Interviewer: What is the target, and where does the binder sit?

Designer: It is a pyridoxamine 5'-phosphate oxidase N-terminal domain-containing protein from Chloroflexota, possibly just one domain of it. The site combines hydrophobic residues, mostly on loops, with positive charges on nearby helices. All structures and binding effects here are inferred by computation, not observed.

Interviewer: The target sequence is MAGTSRDSRCEGRQIERETRMVELPKSHLDLINGANVVALSTVMPNGQPQTTPVWCNRHGEFIYINVMKGFRKEKNMRLNPRVTILAYDPKNVLRNIEIRGCVIEMTEEGAVEHNDELARLYLGKSDARFFGDAVPAKLAARYTPVRVKIAPTHVRVEG

The starting binder, a 73-residue minibinder, is MDEFSKKLLKAYKEIFGDVPEEKEKEIKEALSKAGVTPEEAIEVIVELYKEEHKKNPKAYMIAIEFLREEFDI

Predicted structure:
């Protein structure tokens, strides 16, 4: 039963209609909105968490990341939409935010533009392109970006 | 060098560019030692590109992810 979950908080249709999202505390939004590298945990097919550093940004109440089609984390999120993001202040690790969330959209549409948006934010260069400034431009022919939209469902802050 | 190390070095050159000839010899020698594991080959190459990584650490982090995904490591 691929794609079916008994936990209704991660069913895309229910999340969008039932408003199961939580607001992110204003006190810690800088850890998600800025050029702060975050830890993303996804769940492998065997149940093992896989945690990797990623770039992210935020539009409205949703958190967005970008992955390449076929990457392990991309496959993980397609099979299990439950994710966790941990961000901490690199100058004060006791100040942190843990966001448990649900992947509610994964799309190639607009993903190149979103990846460039992340590159501009994280590299601090207003004309940055992901393919060209983060990795060599020639790799654009080999990889397909996927924009991932994450709905926060539980949040915990410290510091 | 075994096939894993050859593919890894090729991928690294594609992402980070060519290295000077003398440094390439050094990399090939390190990767030709018996018993080099995939994890050890990555560590050797990362160390040899250390200065390029320092110039742009956030972009480096992303590029390393590309390498790990290419080799499922």
């Amino acid at each position: 039963m691929a794609g079916t979950s008994r936990d209704s908080r991660c069913e895309g249709r229910q999340i969008e209609r039932e408003t199961r999202m939580v607001e992110l505390p204003k006190s810690h939004l800088d850890l998600i909105n800025g050029a702060n590298v975050v830890a993303l945990s996804t769940v492998m097919p065997n149940g093992q968490p896989q945690t990797t550093p990623v770039w992210c940004n935020r539009h409205g109440e949703f958190i967005y990341i970008n992955v390449m089609k076929g990457f392990r984390k991309e496959k993980n999120m397609r099979l299990n939409p439950r994710v966790t993001i941990l961000a901490y202040d690199p100058k004060n690790v006791l100040r942190n935010i843990e966001i448990r969330g649900c992947v509610i959209e994964m799309t190639e549409e607009g993903a190149v533009e979103h990846n460039d948006e992340l590159a501009r934010l994280y590299l601090g260069k207003s004309d940055a392109r992901f393919f060209g400034d983060a990795v060599p431009a020639k790799l654009a022919a080999r990889y397909t970006p996927v924009r991932v939209k994450i709905a926060p469902t539980h949040v915990r802050v410290e510091g | 060098m075994d096939e894993f190390s050859k593919k890894l070095l090729k991928a690294y050159k594609e992402i980070f560019g060519d290295v000077p000839e003398e440094k390439e010899k050094e990399i090939k020698e390190a990767l030709s030692k018996a018993g080099v594991t995939p994890e050890e080959a990555i560590e050797v190459i990362v160390e040899l590109y250390k200065e390029e990584h320092k110039k742009n650490p956030k972009a480096y982090m992303i590029a390393i992810e590309f390498l790990r995904e290419e080799f499922d490591i």

How do they meet?

Designer: Mainly through the binder's fourth helix. Its Ile62 and Phe66 lie against hydrophobic target residues including Trp55, Phe71 and Phe130. Binder Glu65 forms a salt bridge with target Lys73, while binder Glu70 and, from the first helix, Glu14 pair with target Arg142.

Interviewer: Taking substitutions in the binder one variant at a time, does Glu69→Gln show enhanced predicted affinity over the starting design?

Designer: No, diminished. Glu69, on the fourth helix, touches target Phe71 and hydrogen-bonds to the backbone of target Arg72. Glutamine keeps only the Phe71 contact, which binder Glu65 loses. A neutral amide probably suits this positive patch less well.

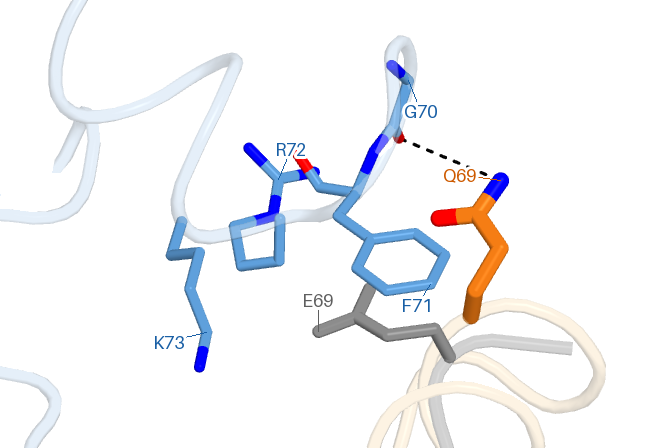
Glu69→Gln near target Phe71, Arg72 and Lys73, with the old side chain gray, the new one orange and target residues blue. Throughout, dashed lines are the polar contacts of just the one model drawn; the text goes by what most predictions agree on, which may be fewer bonds.

Interviewer: Pick the word for Glu69→Lys: is predicted binding stronger or weaker?

Designer: Much weaker. The model gives no reliable placement, so the new contacts are unknown. Repulsion from target Arg72 and Lys73 is a plausible cause.

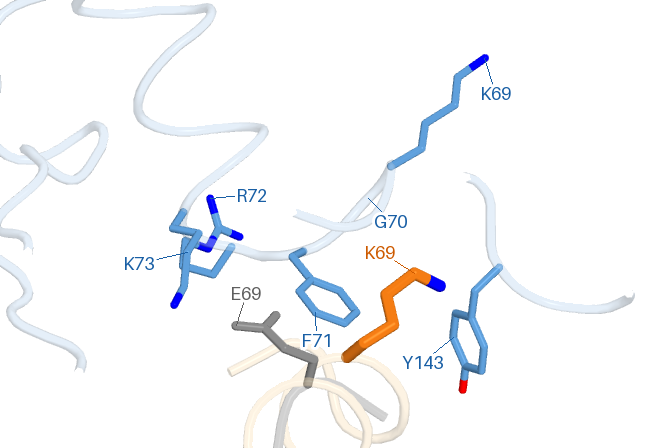
Glu69→Lys near target Phe71, Arg72 and Lys73.

Interviewer: Say we put Met61→Lys and Glu65→Met into the fourth helix together. Predicted gain, loss, or no real change?

Designer: Gain. Met61 lay against target Val37 and Pro53, and Glu65 against target Phe71 and Lys73, yet neither replacement holds a consistent contact. The binder shifts: its Ile15, Ala59 and Ile62 pick up target Leu139, Pro136 and Val135 respectively, while Ile62 leaves Trp55 and Phe130. The new placement may explain the gain, but neither substitution can be credited alone. Both carry forward into the running best.

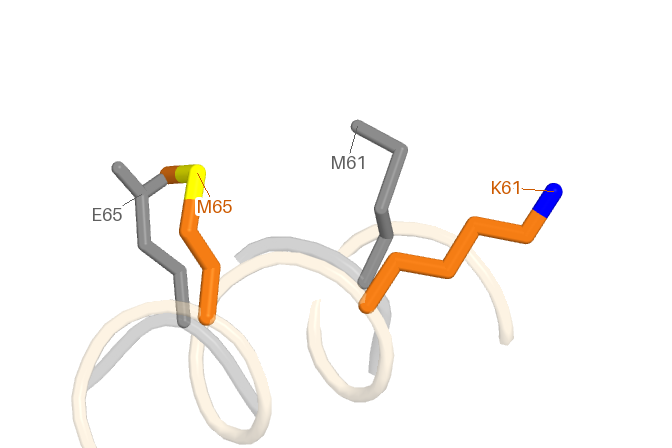
Met61→Lys and Glu65→Met, with the old binder laid onto the new pose and no target residue close enough to draw.

Interviewer: Could Glu70→Gln weaken the modelled interaction?

Designer: Yes, it likely does. Glutamine still hydrogen-bonds to target Tyr143, but no longer packs against it, and the salt bridge with target Arg142 becomes a hydrogen bond. The two side chains are similar in size, so charge seems to matter.

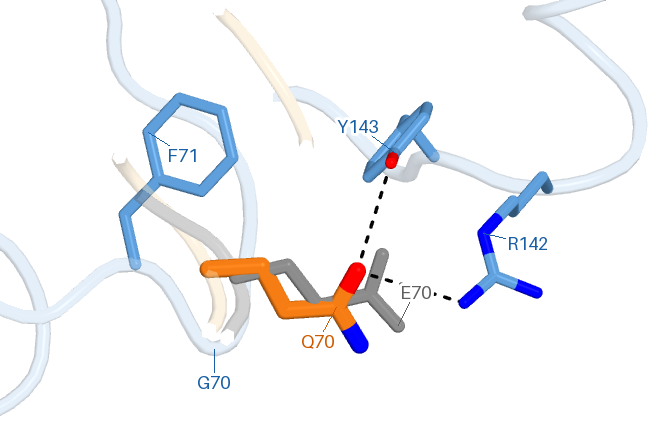
Glu70→Gln beside target Phe71, Arg142 and Tyr143.

Interviewer: Does Ala59→Leu enhance predicted affinity over the running best?

Designer: Yes. Alanine, early in the fourth helix, reaches only target Pro136, whereas leucine also reaches Leu139. Binder Lys58 and Ile62 gain contacts with that same pair, though Glu70 stops packing against target Tyr143. The larger side chain probably covers more hydrophobic surface. Leu59 stays.

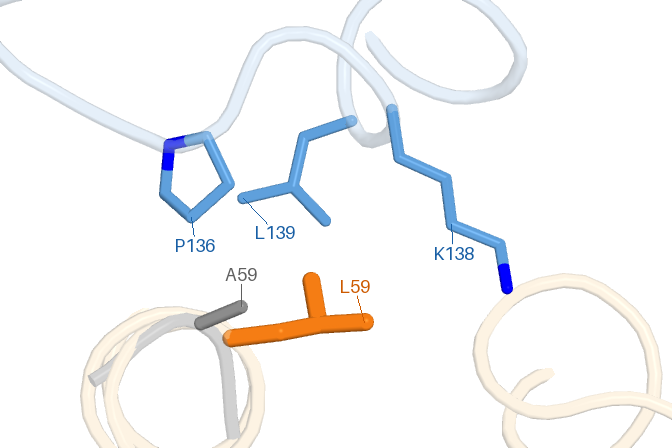
Ala59→Leu near target Pro136, Lys138 and Leu139, with the old binder laid onto the new pose.

Interviewer: Ala11→Leu with Glu14→Asp, both in the first helix: stronger or weaker in the prediction?

Designer: Far weaker. Both positions keep their contacts with target Arg142, including the salt bridge. However, binder Ile15 loses its packing on Arg142 and its backbone hydrogen bond to target Lys138, and binder Lys58 leaves target Pro136. Extra bulk or a shorter acid might displace the helix; this pair can't tell us which.

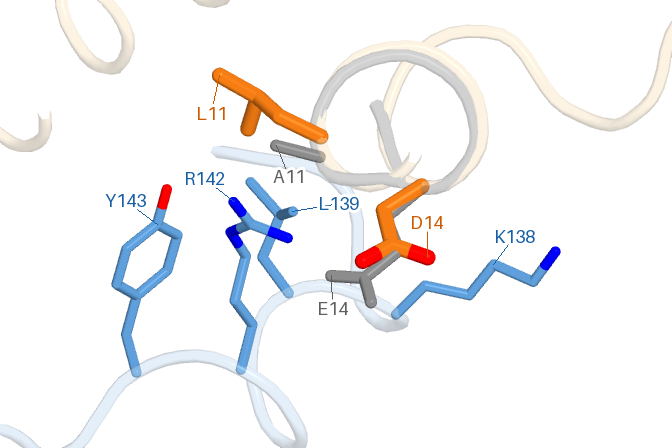
Ala11→Leu and Glu14→Asp near target Lys138, Leu139 and Arg142, with the old binder laid onto the new pose.

Interviewer: Suppose we introduce Glu69→Gly. Is a gain or a loss expected?

Designer: A large loss. In the running best, Glu69 touches target Phe71 and forms a salt bridge with Lys73. Glycine does neither, keeping only a backbone-to-backbone hydrogen bond with target Arg72, and it may also loosen the helix. Like the glutamine and lysine results, this points to a preference for an acid.

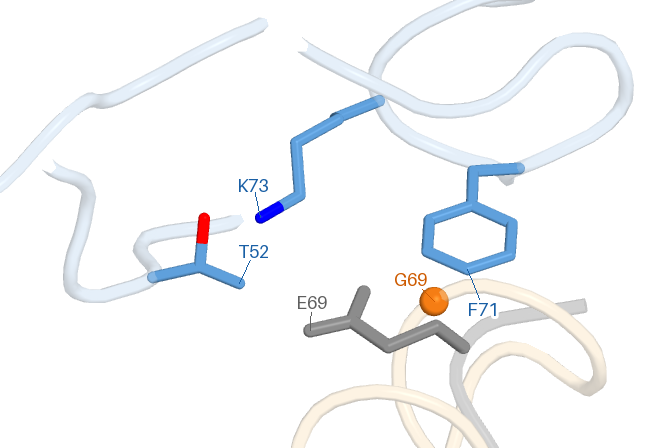
Glu69→Gly near target Thr52, Phe71 and Lys73.

Interviewer: Could Leu59→Met weaken predicted binding?

Designer: Yes, it likely does. Methionine lies along the target loop from Asp133 to Pro136 but gives up Leu139. Binder Ile62 loses Pro136 and Leu139 too, although Glu14 and Glu70 gain contacts. The flexible, unbranched chain may fit less snugly than leucine.

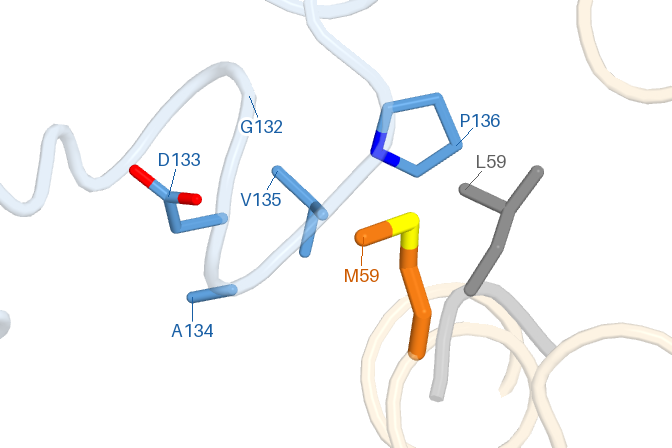
Leu59→Met along target Asp133 to Pro136, with the old binder laid onto the new pose.

Interviewer: Is computed affinity enhanced by Glu70→Asn?

Designer: No, greatly diminished. Glutamate's salt bridge to target Arg142 and hydrogen bond to Tyr143 both go, and asparagine only grazes the site. Being shorter than glutamine, it apparently lacks reach as well as charge.

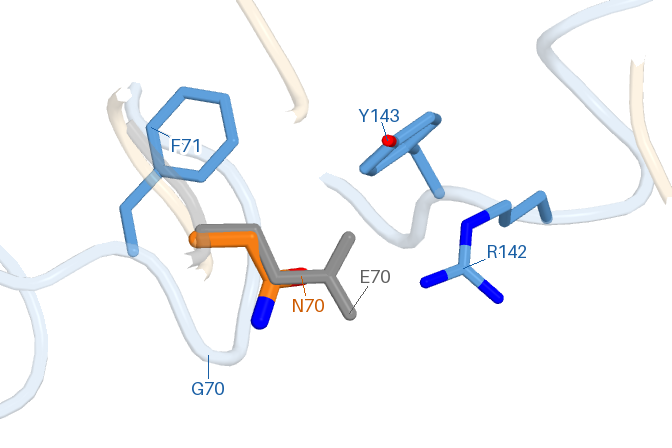
Glu70→Asn near target Phe71, Arg142 and Tyr143.

Interviewer: And Glu70→Gly with the binder's own Phe71→Tyr: is modelled binding stronger or weaker?

Designer: Much weaker. Glycine gives up the bonds to target Arg142 and Tyr143, while binder residue 71 just brushes Arg142 with either ring. The other results at position 70 make the missing glutamate the likelier cause, though the tyrosine isn't tested alone.

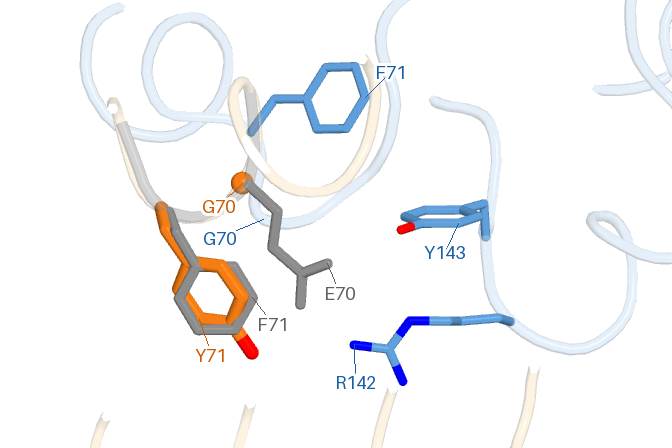
Binder Glu70→Gly and Phe71→Tyr near target Phe71, Arg142 and Tyr143.

Interviewer: Say we make Phe66→Val. Predicted gain, loss, or no real change?

Designer: Loss. Phe66 sits in a hydrophobic pocket formed by target Met68, Phe71, Phe130, Val135, Leu139 and Tyr143. Valine reaches only Tyr143, and binder Ile15, Lys58 and Leu59 each shed a contact. It is probably too short for the pocket, and its branching next to the backbone suits helices poorly.

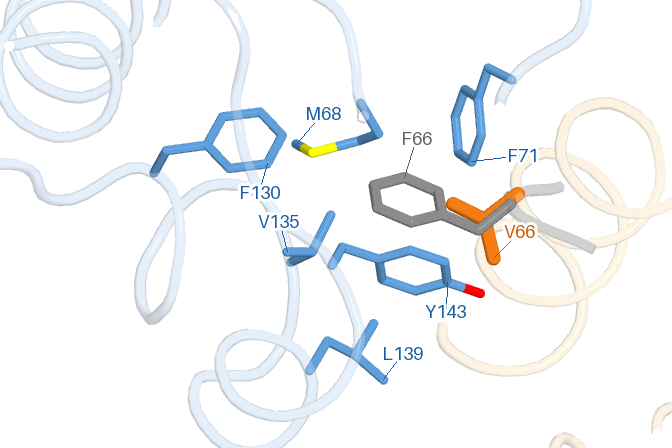
Phe66→Val among target Met68, Phe71, Phe130, Val135, Leu139 and Tyr143.

Interviewer: Could Glu70→Met weaken the interaction in the model?

Designer: Yes, and by a lot. Methionine is long enough to rest against target Phe71 and Tyr143, but it makes neither the salt bridge nor the hydrogen bond. Hydrophobic contact seems a poor replacement for them.

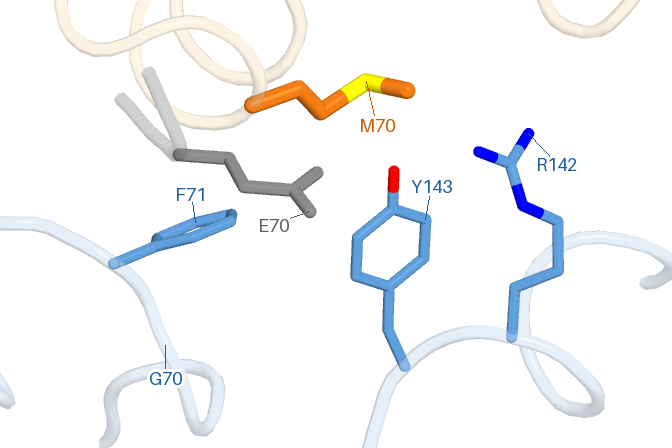
Glu70→Met beside target Phe71, Arg142 and Tyr143.

Interviewer: Does Phe66→Leu show enhanced predicted affinity over the running best?

Designer: Yes, enhanced. Leucine keeps target Met68, Phe71, Phe130 and Tyr143 while releasing Val135 and Leu139. Binder Leu59 trades target Leu139 for Asp133 and Ala134, and binder Glu14 gains a backbone hydrogen bond to target Lys138. The contacts alone don't explain the gain; perhaps leucine reaches the pocket's core, as valine cannot, and lets the helix settle better than the ring does. Leu66 carries forward.

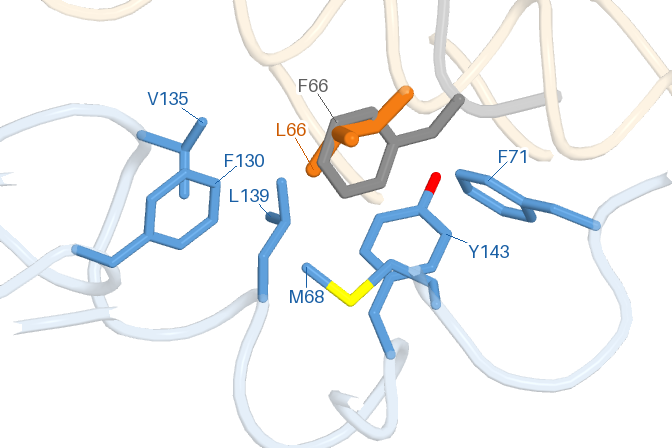
Phe66→Leu among target Met68, Phe71, Phe130, Val135, Leu139 and Tyr143.

Interviewer: Which word fits predicted binding for Leu59→Ile plus Ile62→Ala, stronger or weaker?

Designer: Weaker, by a wide margin. Ile59 keeps target Val135 and Pro136 but loses Asp133 and Ala134. Ile62 was by now packed against target Trp55, Phe130 and Val135, whereas alanine makes only glancing contact, and binder Leu66 loses target Met68. A hydrophobic gap at 62 is plausible, but either substitution could contribute.

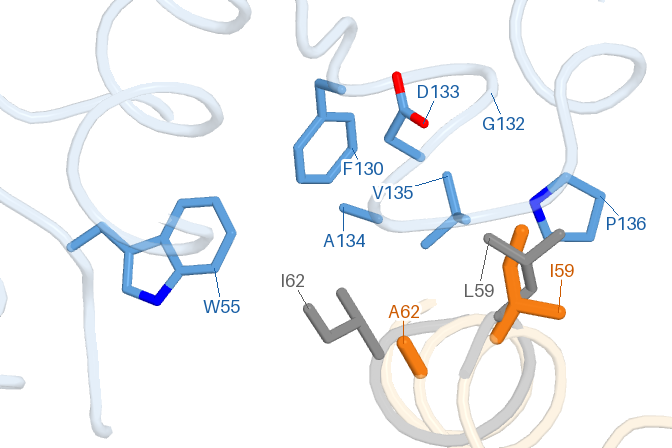
Leu59→Ile and Ile62→Ala near target Trp55, Phe130 and the Gly132 to Pro136 loop.

Interviewer: Suppose we make Leu59→Val alone. Is a gain or a loss predicted?

Designer: A loss. Valine retains target Ala134, Val135 and Pro136 but falls short of Asp133. Alanine and methionine also trail leucine here, so shape probably matters along with size.

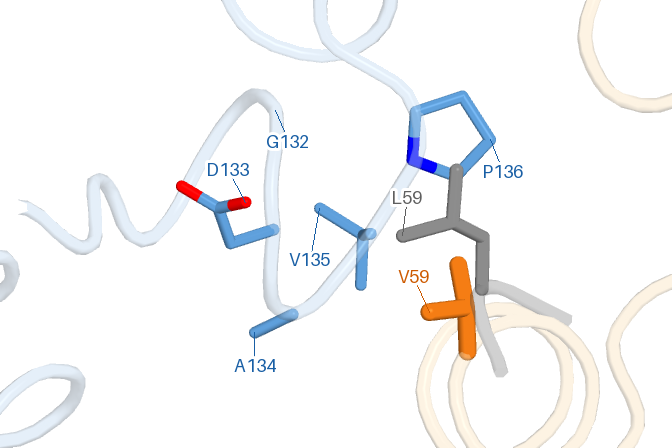
Leu59→Val along target Gly132 to Pro136.

Interviewer: Could Glu14→Gln with Glu70→Tyr weaken the predicted interaction?

Designer: Yes, sharply. No dependable pose emerges, so the new contacts can't be described. Both acids that paired with target Arg142 are gone, a likely cause, though their shares can't be separated from each other or from tyrosine's bulk.

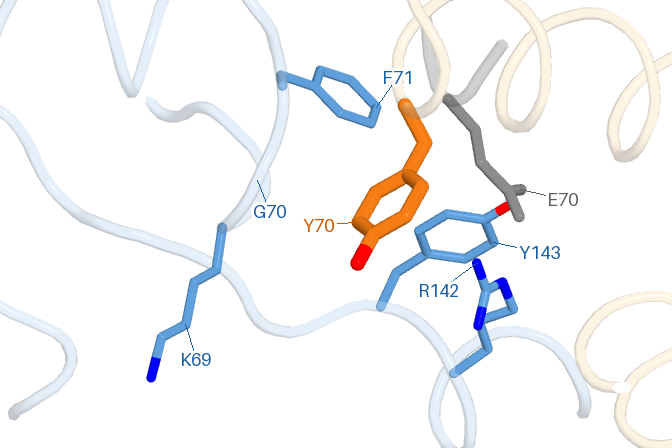
Glu70→Tyr near target Phe71, Arg142 and Tyr143.

Interviewer: Which design comes out best overall?

Designer: The one carrying Ala59→Leu, Met61→Lys, Glu65→Met and Phe66→Leu. It is predicted to bind far better than the start, with a confidently modelled interface. Its sequence is MDEFSKKLLKAYKEIFGDVPEEKEKEIKEALSKAGVTPEEAIEVIVELYKEEHKKNPKLYKIAIMLLREEFDI

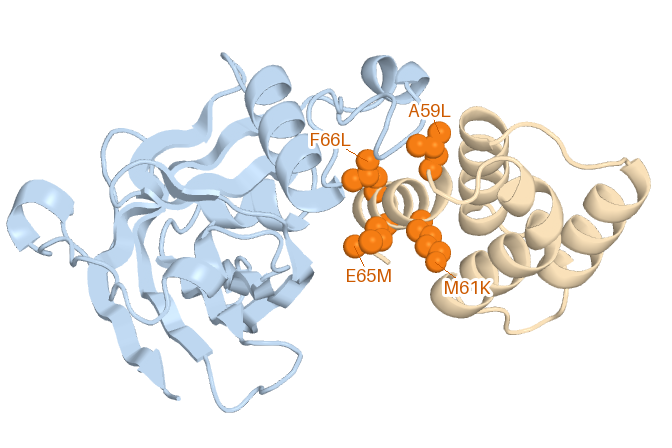
The final complex, with the target pale blue, the binder pale orange and the side chains that differ from the start as orange spheres.

Interviewer: So what does this target want from a binder?

Designer: The predictions favor a hydrophobic helix face bordered by acids. On the binder, that means leucine at 59 along the target's Asp133 to Pro136 loop, and leucine at 66 against target Met68, Phe71, Phe130 and Tyr143. Between them, Ile62 covers target Trp55, Phe130 and Val135, while Ile15 meets target Leu139 and Arg142 from the first helix.

They also favor binder glutamates at 69, facing target Lys73, and at 70, facing Arg142 and Tyr143. Binder Glu14 pairs with Arg142 too, though it is never changed alone, and the untested binder Asp72 pairs with target Arg72. Positions 61 and 65 appear not to need direct contact. The things to avoid are neutral residues at 69 or 70, a positive charge at 69, and side chains too short for the hydrophobic surfaces at 59, 66 and probably 62.